Designing a nanobody against a YwqK family antitoxin

A tyrosine on a β-strand, with aromatic and charged side chains around it, marks the binding site on this YwqK family antitoxin from Rhodospirillales. All structures and mutation outcomes here are computed, not measured.

Target: MGLFEWIVLGQIMLLLYASNHITKQLGFIFEKLNEQTPIISIEDLVEREGLKYVKFTDIPLTGPAEGKDEDGFFVKRNYKDGKLNGVYEYYDNKGQLDSKRTYRNGELV

Starting nanobody: EVQLVESGGGLVQAGGSLRLSCVASGIDIEYDPLAWYRQPPGNERDWVATIGNRTTNYADSVKGRFTVSRDNAKNTLYLQMNSLEPEDTATYYCWDRFREIWGQGTLVTVSS

Predicted complex (target, then binder):
Amino acid sequence: MGLFEWIVLGQIMLLLYASNHITKQLGFIFEKLNEQTPIISIEDLVEREGLKYVKFTDIPLTGPAEGKDEDGFFVKRNYKDGKLNGVYEYYDNKGQLDSKRTYRNGELV
Amino acid sequence: EVQLVESGGGLVQAGGSLRLSCVASGIDIEYDPLAWYRQPPGNERDWVATIGNRTTNYADSVKGRFTVSRDNAKNTLYLQMNSLEPEDTATYYCWDRFREIWGQGTLVTVSS
Repeated sequence: MGLFEWIVLGQIMLLLYASNHITKQLGFIFEKLNEQTPIISIEDLVEREGLKYVKFTDIPLTGPAEGKDEDGFFVKRNYKDGKLNGVYEYYDNKGQLDSKRTYRNGELV
Repeated sequence: EVQLVESGGGLVQAGGSLRLSCVASGIDIEYDPLAWYRQPPGNERDWVATIGNRTTNYADSVKGRFTVSRDNAKNTLYLQMNSLEPEDTATYYCWDRFREIWGQGTLVTVSS
């Protein structure tokens, strides 16, 4: 194996290492950003004209909300522009995930 | 075309029993959490029971007297009501959590 092949292999290994390191840093950054995102309580939501708002605001909710529903069981919902969009999780009385469905623009997928 | 239809309501003496049915059409109820609610005359709607995939739970006022079950082959939710009391008089509704749909209701009247 000549000098050229060694240089090329070295560059390939460096690129693989950098790619792996960057991927790990992106994963860490995304995790930290998620940890700082505020969680809206279901209790603080109101409905106006078919859209969900945080009470005392005028902008339809975009983002996650969670808390106890009318029956006292825990739910996690995702909204975009005041409509269910993304995963809706329902939890049992022991705090374990019972079921989930996915919504797009207010409708089940 | 998606709907829930309750039946089985009627007049019954205190201490008696009734079984309510909720037949779903246009949807498969097997994996959705389903609930019974009731609305007494002149009052707000109250939660009665929920059947999920893992657990079944009851309001304290009906625990031990009411049993919820489902028959997936018939796409039907049931509420067995025993030892009925006048305070159980209400219109009973079934509800699908994820579809957010209600049935039309079935009236149960329990006389002294």

Numbering runs sequentially along each chain, without an antibody scheme. That tyrosine is target Y90. Mutations always belong to the binder, and each design modifies the incumbent, the best design so far.

1. Consider D32->Y + P33->T, which is predicted to worsen binding. In CDR1, binder D32 forms a salt bridge with target R101, whereas the neutral tyrosine only grazes it. The threonine keeps proline's contact with target Y90 and trades packing on S99 for a hydrogen bond to D98, apparently too little compensation. The start remains the incumbent.

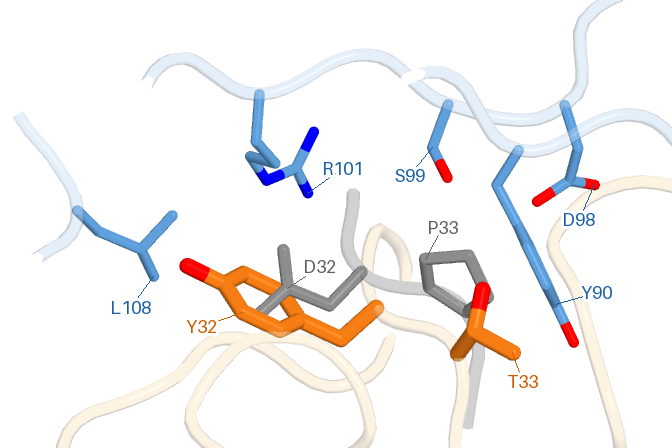
P33->T + D32->Y near target Y90, D98 and R101, with old side chains gray, new ones orange and target residues blue. The close-ups each come from a single predicted structure, whose polar contacts are dashed; the text counts only contacts that most of the models share.

2. Versus the incumbent, T55->G + N57->F is predicted to bind about equally well. In CDR2, binder T55 has only marginal contacts to lose. Phenylalanine, like asparagine, rests against target F73 and N93, but cannot make the hydrogen bond to N93. Neither mutation is kept.

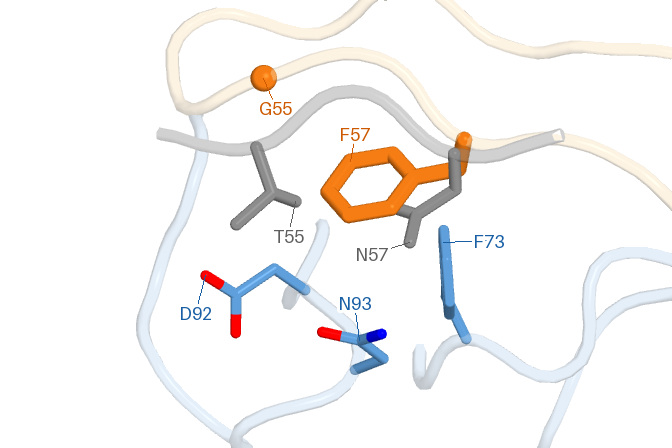
N57->F + T55->G beside target F73, D92 and N93.

3. Once P33->V + G52->I is introduced, the modelled interaction strengthens. Valine stays against target Y90. In CDR2, glycine hardly reaches the target, while isoleucine lies against F73, Y90, D92 and D98. Filling this space plausibly outweighs the salt bridges lost by binder D32 and R97, although the mutations are not tested separately. Both are carried forward.

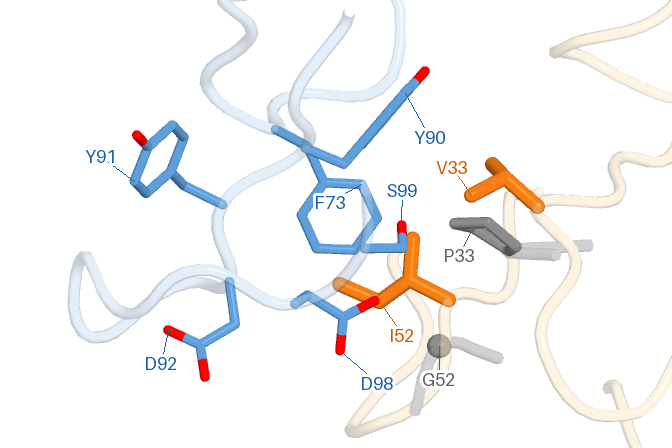
G52->I + P33->V among target F73, Y90, D92 and D98.

4. For N53->H + F98->D, the prediction is much weaker binding. Binder N53 hydrogen-bonds with target D98, which histidine only brushes. In CDR3, binder F98 packs against target Y88, Y90 and R101 and makes a backbone hydrogen bond to Y103. Aspartate gains a salt bridge with R101 but loses all three tyrosine contacts. Both loops give up support, and the incumbent stands.

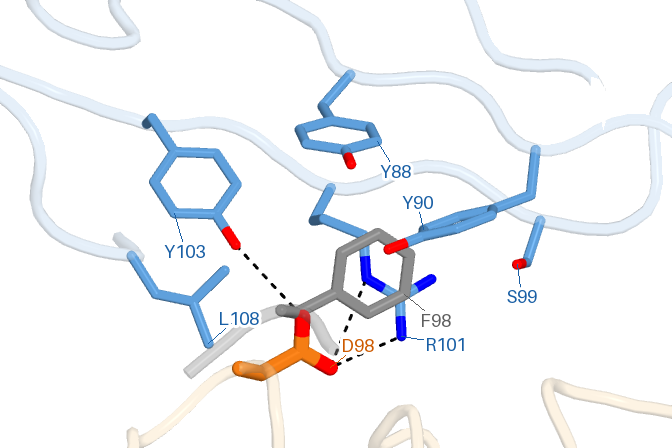
F98->D near target Y88, Y90, R101 and Y103.

5. Incorporating V33->F + I52->L is expected to reduce affinity sharply. Binder V33 and I52 both touch target Y90, and the variant has no reliable pose. A bulky ring or a differently branched chain may fit this shared space poorly. The pair is discarded.

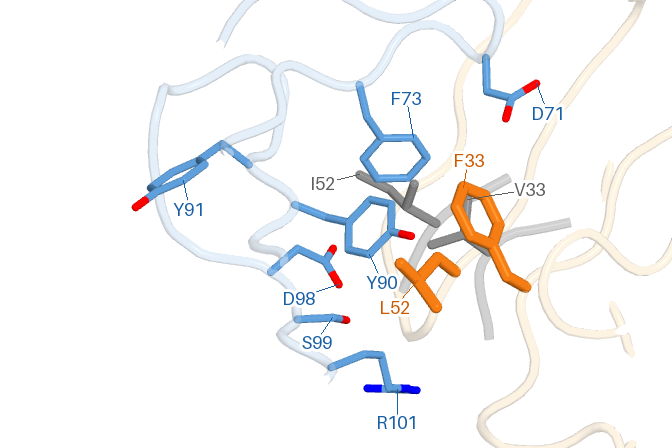
I52->L + V33->F around target F73, Y90 and D98.

6. The forecast is that D32->Y + R54->Q greatly weakens binding. Binder D32 has little contact in this incumbent, but R54 forms a salt bridge with target D92 and hydrogen-bonds to the backbone of L97. Glutamine lacks the charge and reach of arginine, a possible reason why no dependable pose emerges. The incumbent is retained.

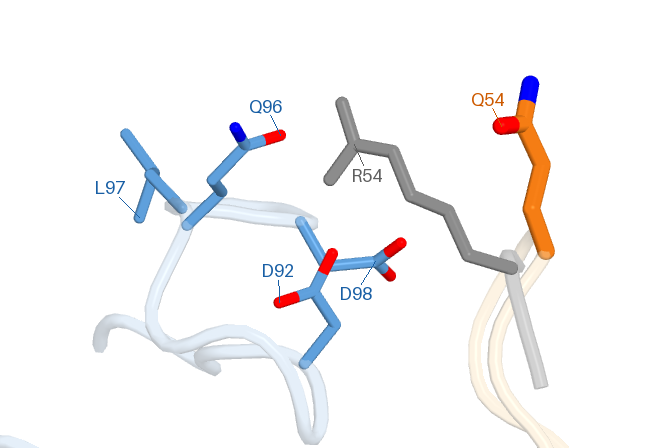
R54->Q beside target D92, Q96, L97 and D98.

7. Consider N53->Q + R97->E, which is predicted to improve binding. Glutamine preserves the hydrogen bonds with target D98. In CDR3, binder R97 pairs with target D69 but sits near the positive R77. Glutamate reverses this arrangement, pairing with R77 while lying near D69. It keeps the hydrogen bond to target Y88 and adds packing on that ring, and binder D32 regains its bridge to target R101. An acid may suit this mixed patch better, though the credit cannot be divided. This design becomes the incumbent.

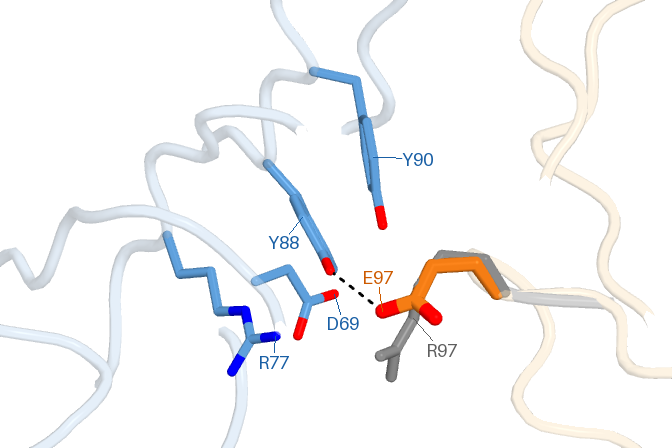
R97->E among target D69, R77, Y88 and Y90.

8. Versus the incumbent, V33->I + R99->I is predicted to be a far weaker binder. Binder V33 rests on target Y90, and binder R99 on target L108. The variant cannot be placed with confidence, so contacts do not reveal whether the added bulk at 33 or the loss of arginine is responsible. Neither mutation is kept.

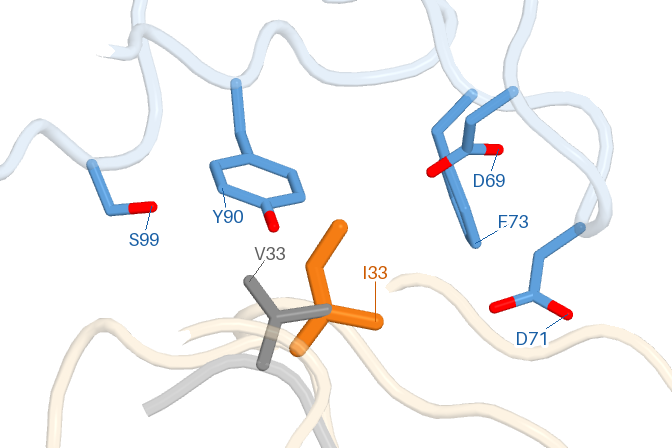
V33->I near target F73, Y90 and S99.

9. Once D32->Y + E97->W is introduced, the modelled interaction weakens greatly. The acids of the binder, D32 and E97, pair with target R101 and R77 respectively. Large neutral rings can supply neither salt bridge and may also crowd the surface, but no trustworthy pose is available to check this. The incumbent stands.

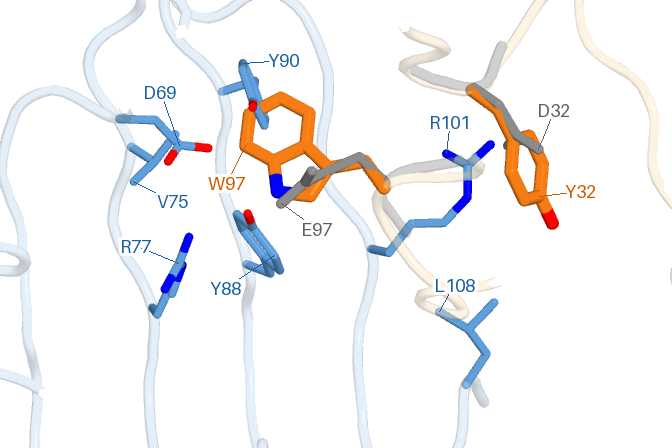
E97->W + D32->Y near target R77, Y88, Y90 and R101, with the variant laid onto the earlier design's pose.

10. For V33->M + Q53->I, the prediction is much weaker binding, with the pose unresolved. Methionine puts a longer chain where binder V33 meets target Y90. Isoleucine removes the polar side chain from a residue that hydrogen-bonds with target D98. Either could be costly, and both are dropped.

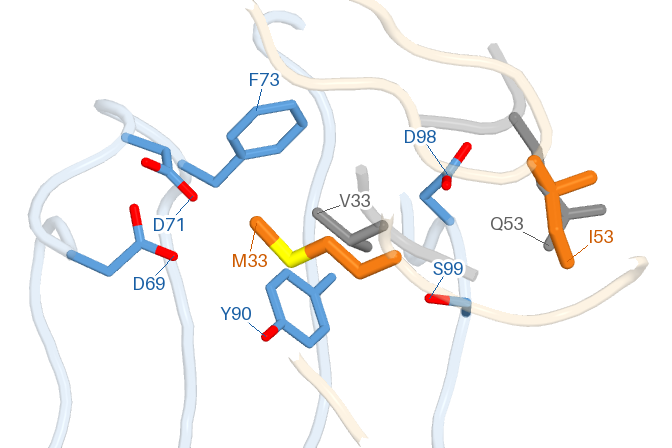
V33->M + Q53->I near target Y90, D98 and S99.

11. Incorporating Y31->D + T55->G is expected to boost affinity. Binder residue 31, in CDR1, keeps its backbone hydrogen bond to target R101. Glycine gives up most of threonine's contact with target F73, while binder Q53 gains packing on target D98. A negative charge near R101 or a more flexible CDR2 might help, but the contacts do not clearly explain the gain. Both mutations join the incumbent.

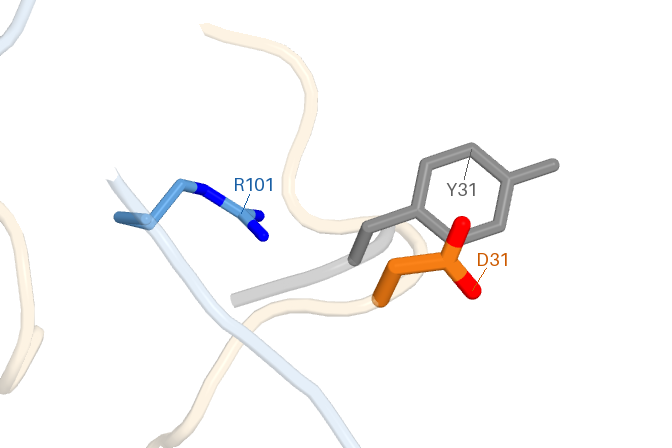
Y31->D beside target R101.

12. The forecast is that E30->N + I52->A greatly weakens binding. Binder E30 only skims target R101, and asparagine makes no stable contact. Alanine still reaches target F73 but loses isoleucine's packing on Y90, D92 and D98. The vacated space is the likelier cause, and the pair is set aside.

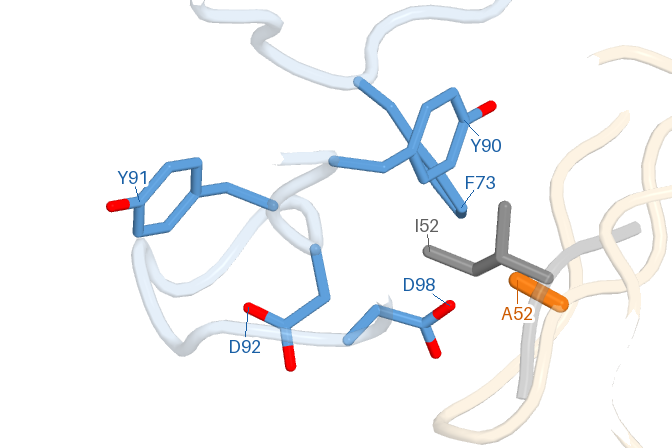
I52->A among target F73, Y90, D92 and D98.

13. Consider E30->Y + F98->E, which is predicted to worsen binding. Tyrosine at 30 finds no lasting partner. Glutamate at binder 98 keeps the backbone hydrogen bond to target Y103 and forms a salt bridge with R101, but lacks phenylalanine's packing on Y88, Y90 and S99. As with aspartate, charge seems a poor exchange for the ring. The incumbent is retained.

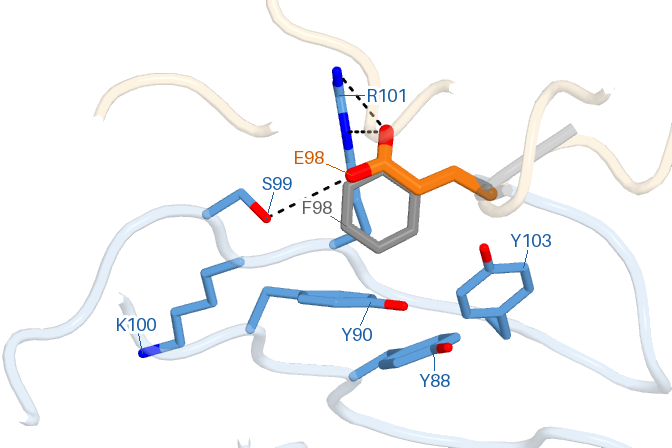
F98->E near target Y88, Y90, R101 and Y103.

14. Versus the incumbent, T56->I + F98->L is predicted to be the weaker binder. Binder residue 56, in CDR2, is peripheral before and after. Leucine retains contacts with target Y88, R101 and Y103 but loses Y90 and S99, suggesting that a nonpolar side chain also needs the right shape here. Neither mutation is kept.

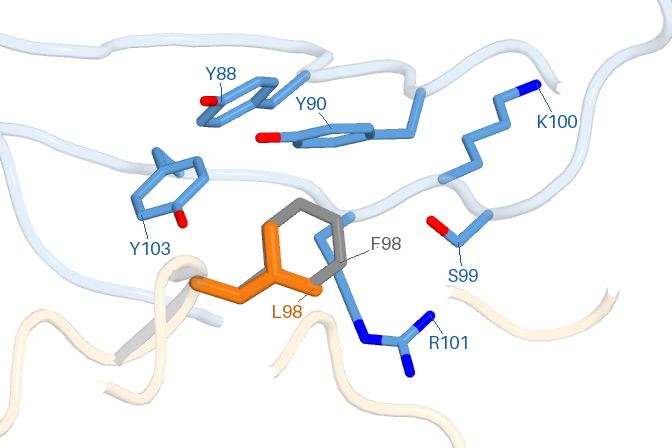
F98->L near target Y88, Y90, S99 and R101.

15. Once Q53->R + F98->W is introduced, the modelled interaction stays about as strong. Arginine reproduces glutamine's contacts with target D98. Tryptophan preserves those of phenylalanine and also reaches target K100, while binder Y37 loses a hydrogen bond to target E70 and binder R99 leaves target L108. The larger ring appears tolerated, but the incumbent stands.

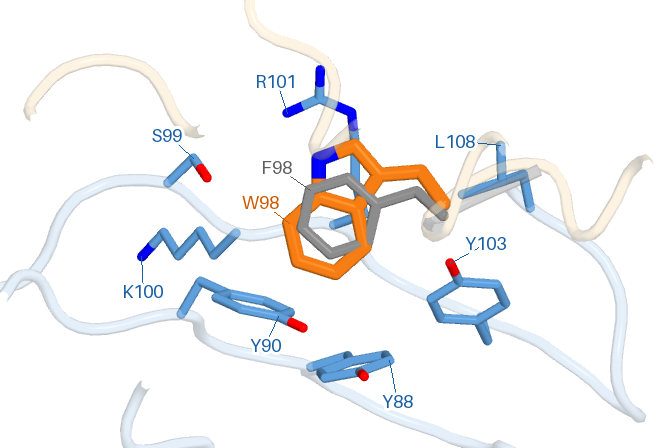
F98->W among target Y88, Y90, K100 and R101.

16. For I52->R + F98->M, the prediction is much weaker binding, with no credible pose. Arginine brings a long, charged chain to where binder I52 meets target F73 and Y90. Methionine removes the ring that packs on target Y88 and Y90. Disturbing both patches may be too much, and the pair is discarded.

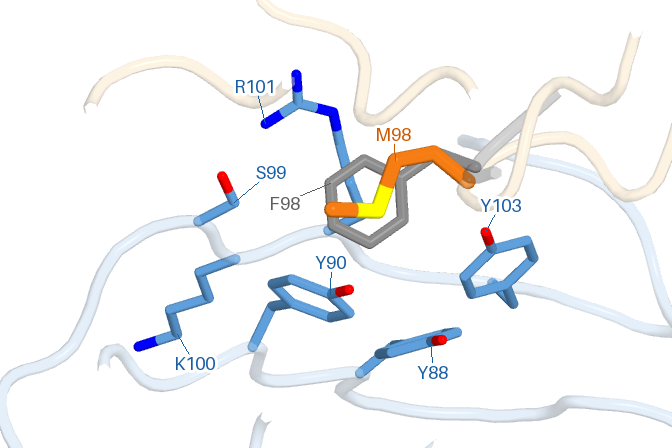
F98->M near target Y88, Y90, R101 and Y103.

The best design overall is design 11, carrying Y31->D + P33->V + G52->I + N53->Q + T55->G + R97->E. It has a confidently modelled interface and is predicted to bind far better than the start.

Final nanobody: EVQLVESGGGLVQAGGSLRLSCVASGIDIEDDVLAWYRQPPGNERDWVATIIQRGTNYADSVKGRFTVSRDNAKNTLYLQMNSLEPEDTATYYCWDEFREIWGQGTLVTVSS

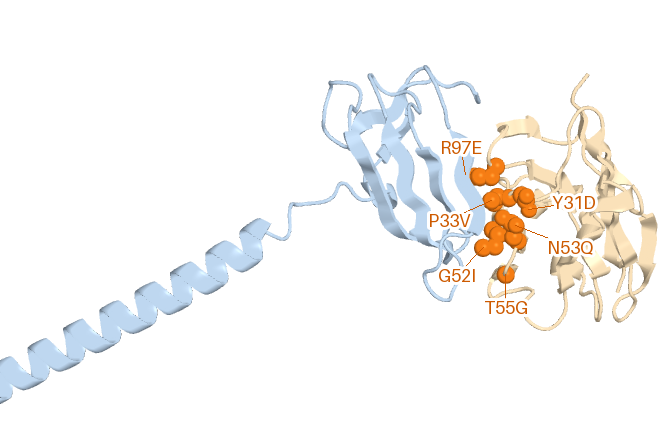
The final complex, with the target pale blue, the binder pale orange and side chains that differ from the start as orange spheres.

The predictions favor a binder that surrounds target Y90 with closely fitted side chains: a compact valine at 33, isoleucine at 52 reaching across to target F73, and phenylalanine or tryptophan at 98 against target Y88 and R101. Around this core, they favor glutamate at binder 97 facing target R77, arginine at 54 facing target D92, and a polar residue such as glutamine at 53 to hydrogen-bond with target D98. The best design also has aspartate at 31 and glycine at 55, while its Y37, W47, T50 and N57 engage the target stretch from E70 to F73.

The predictions argue against enlarging binder residue 33, replacing I52, putting tyrosine at 32, or giving up the aromatic ring at 98, even for a salt bridge. Because every mutation is tested with a partner, these preferences are inferred from pairs and their contacts.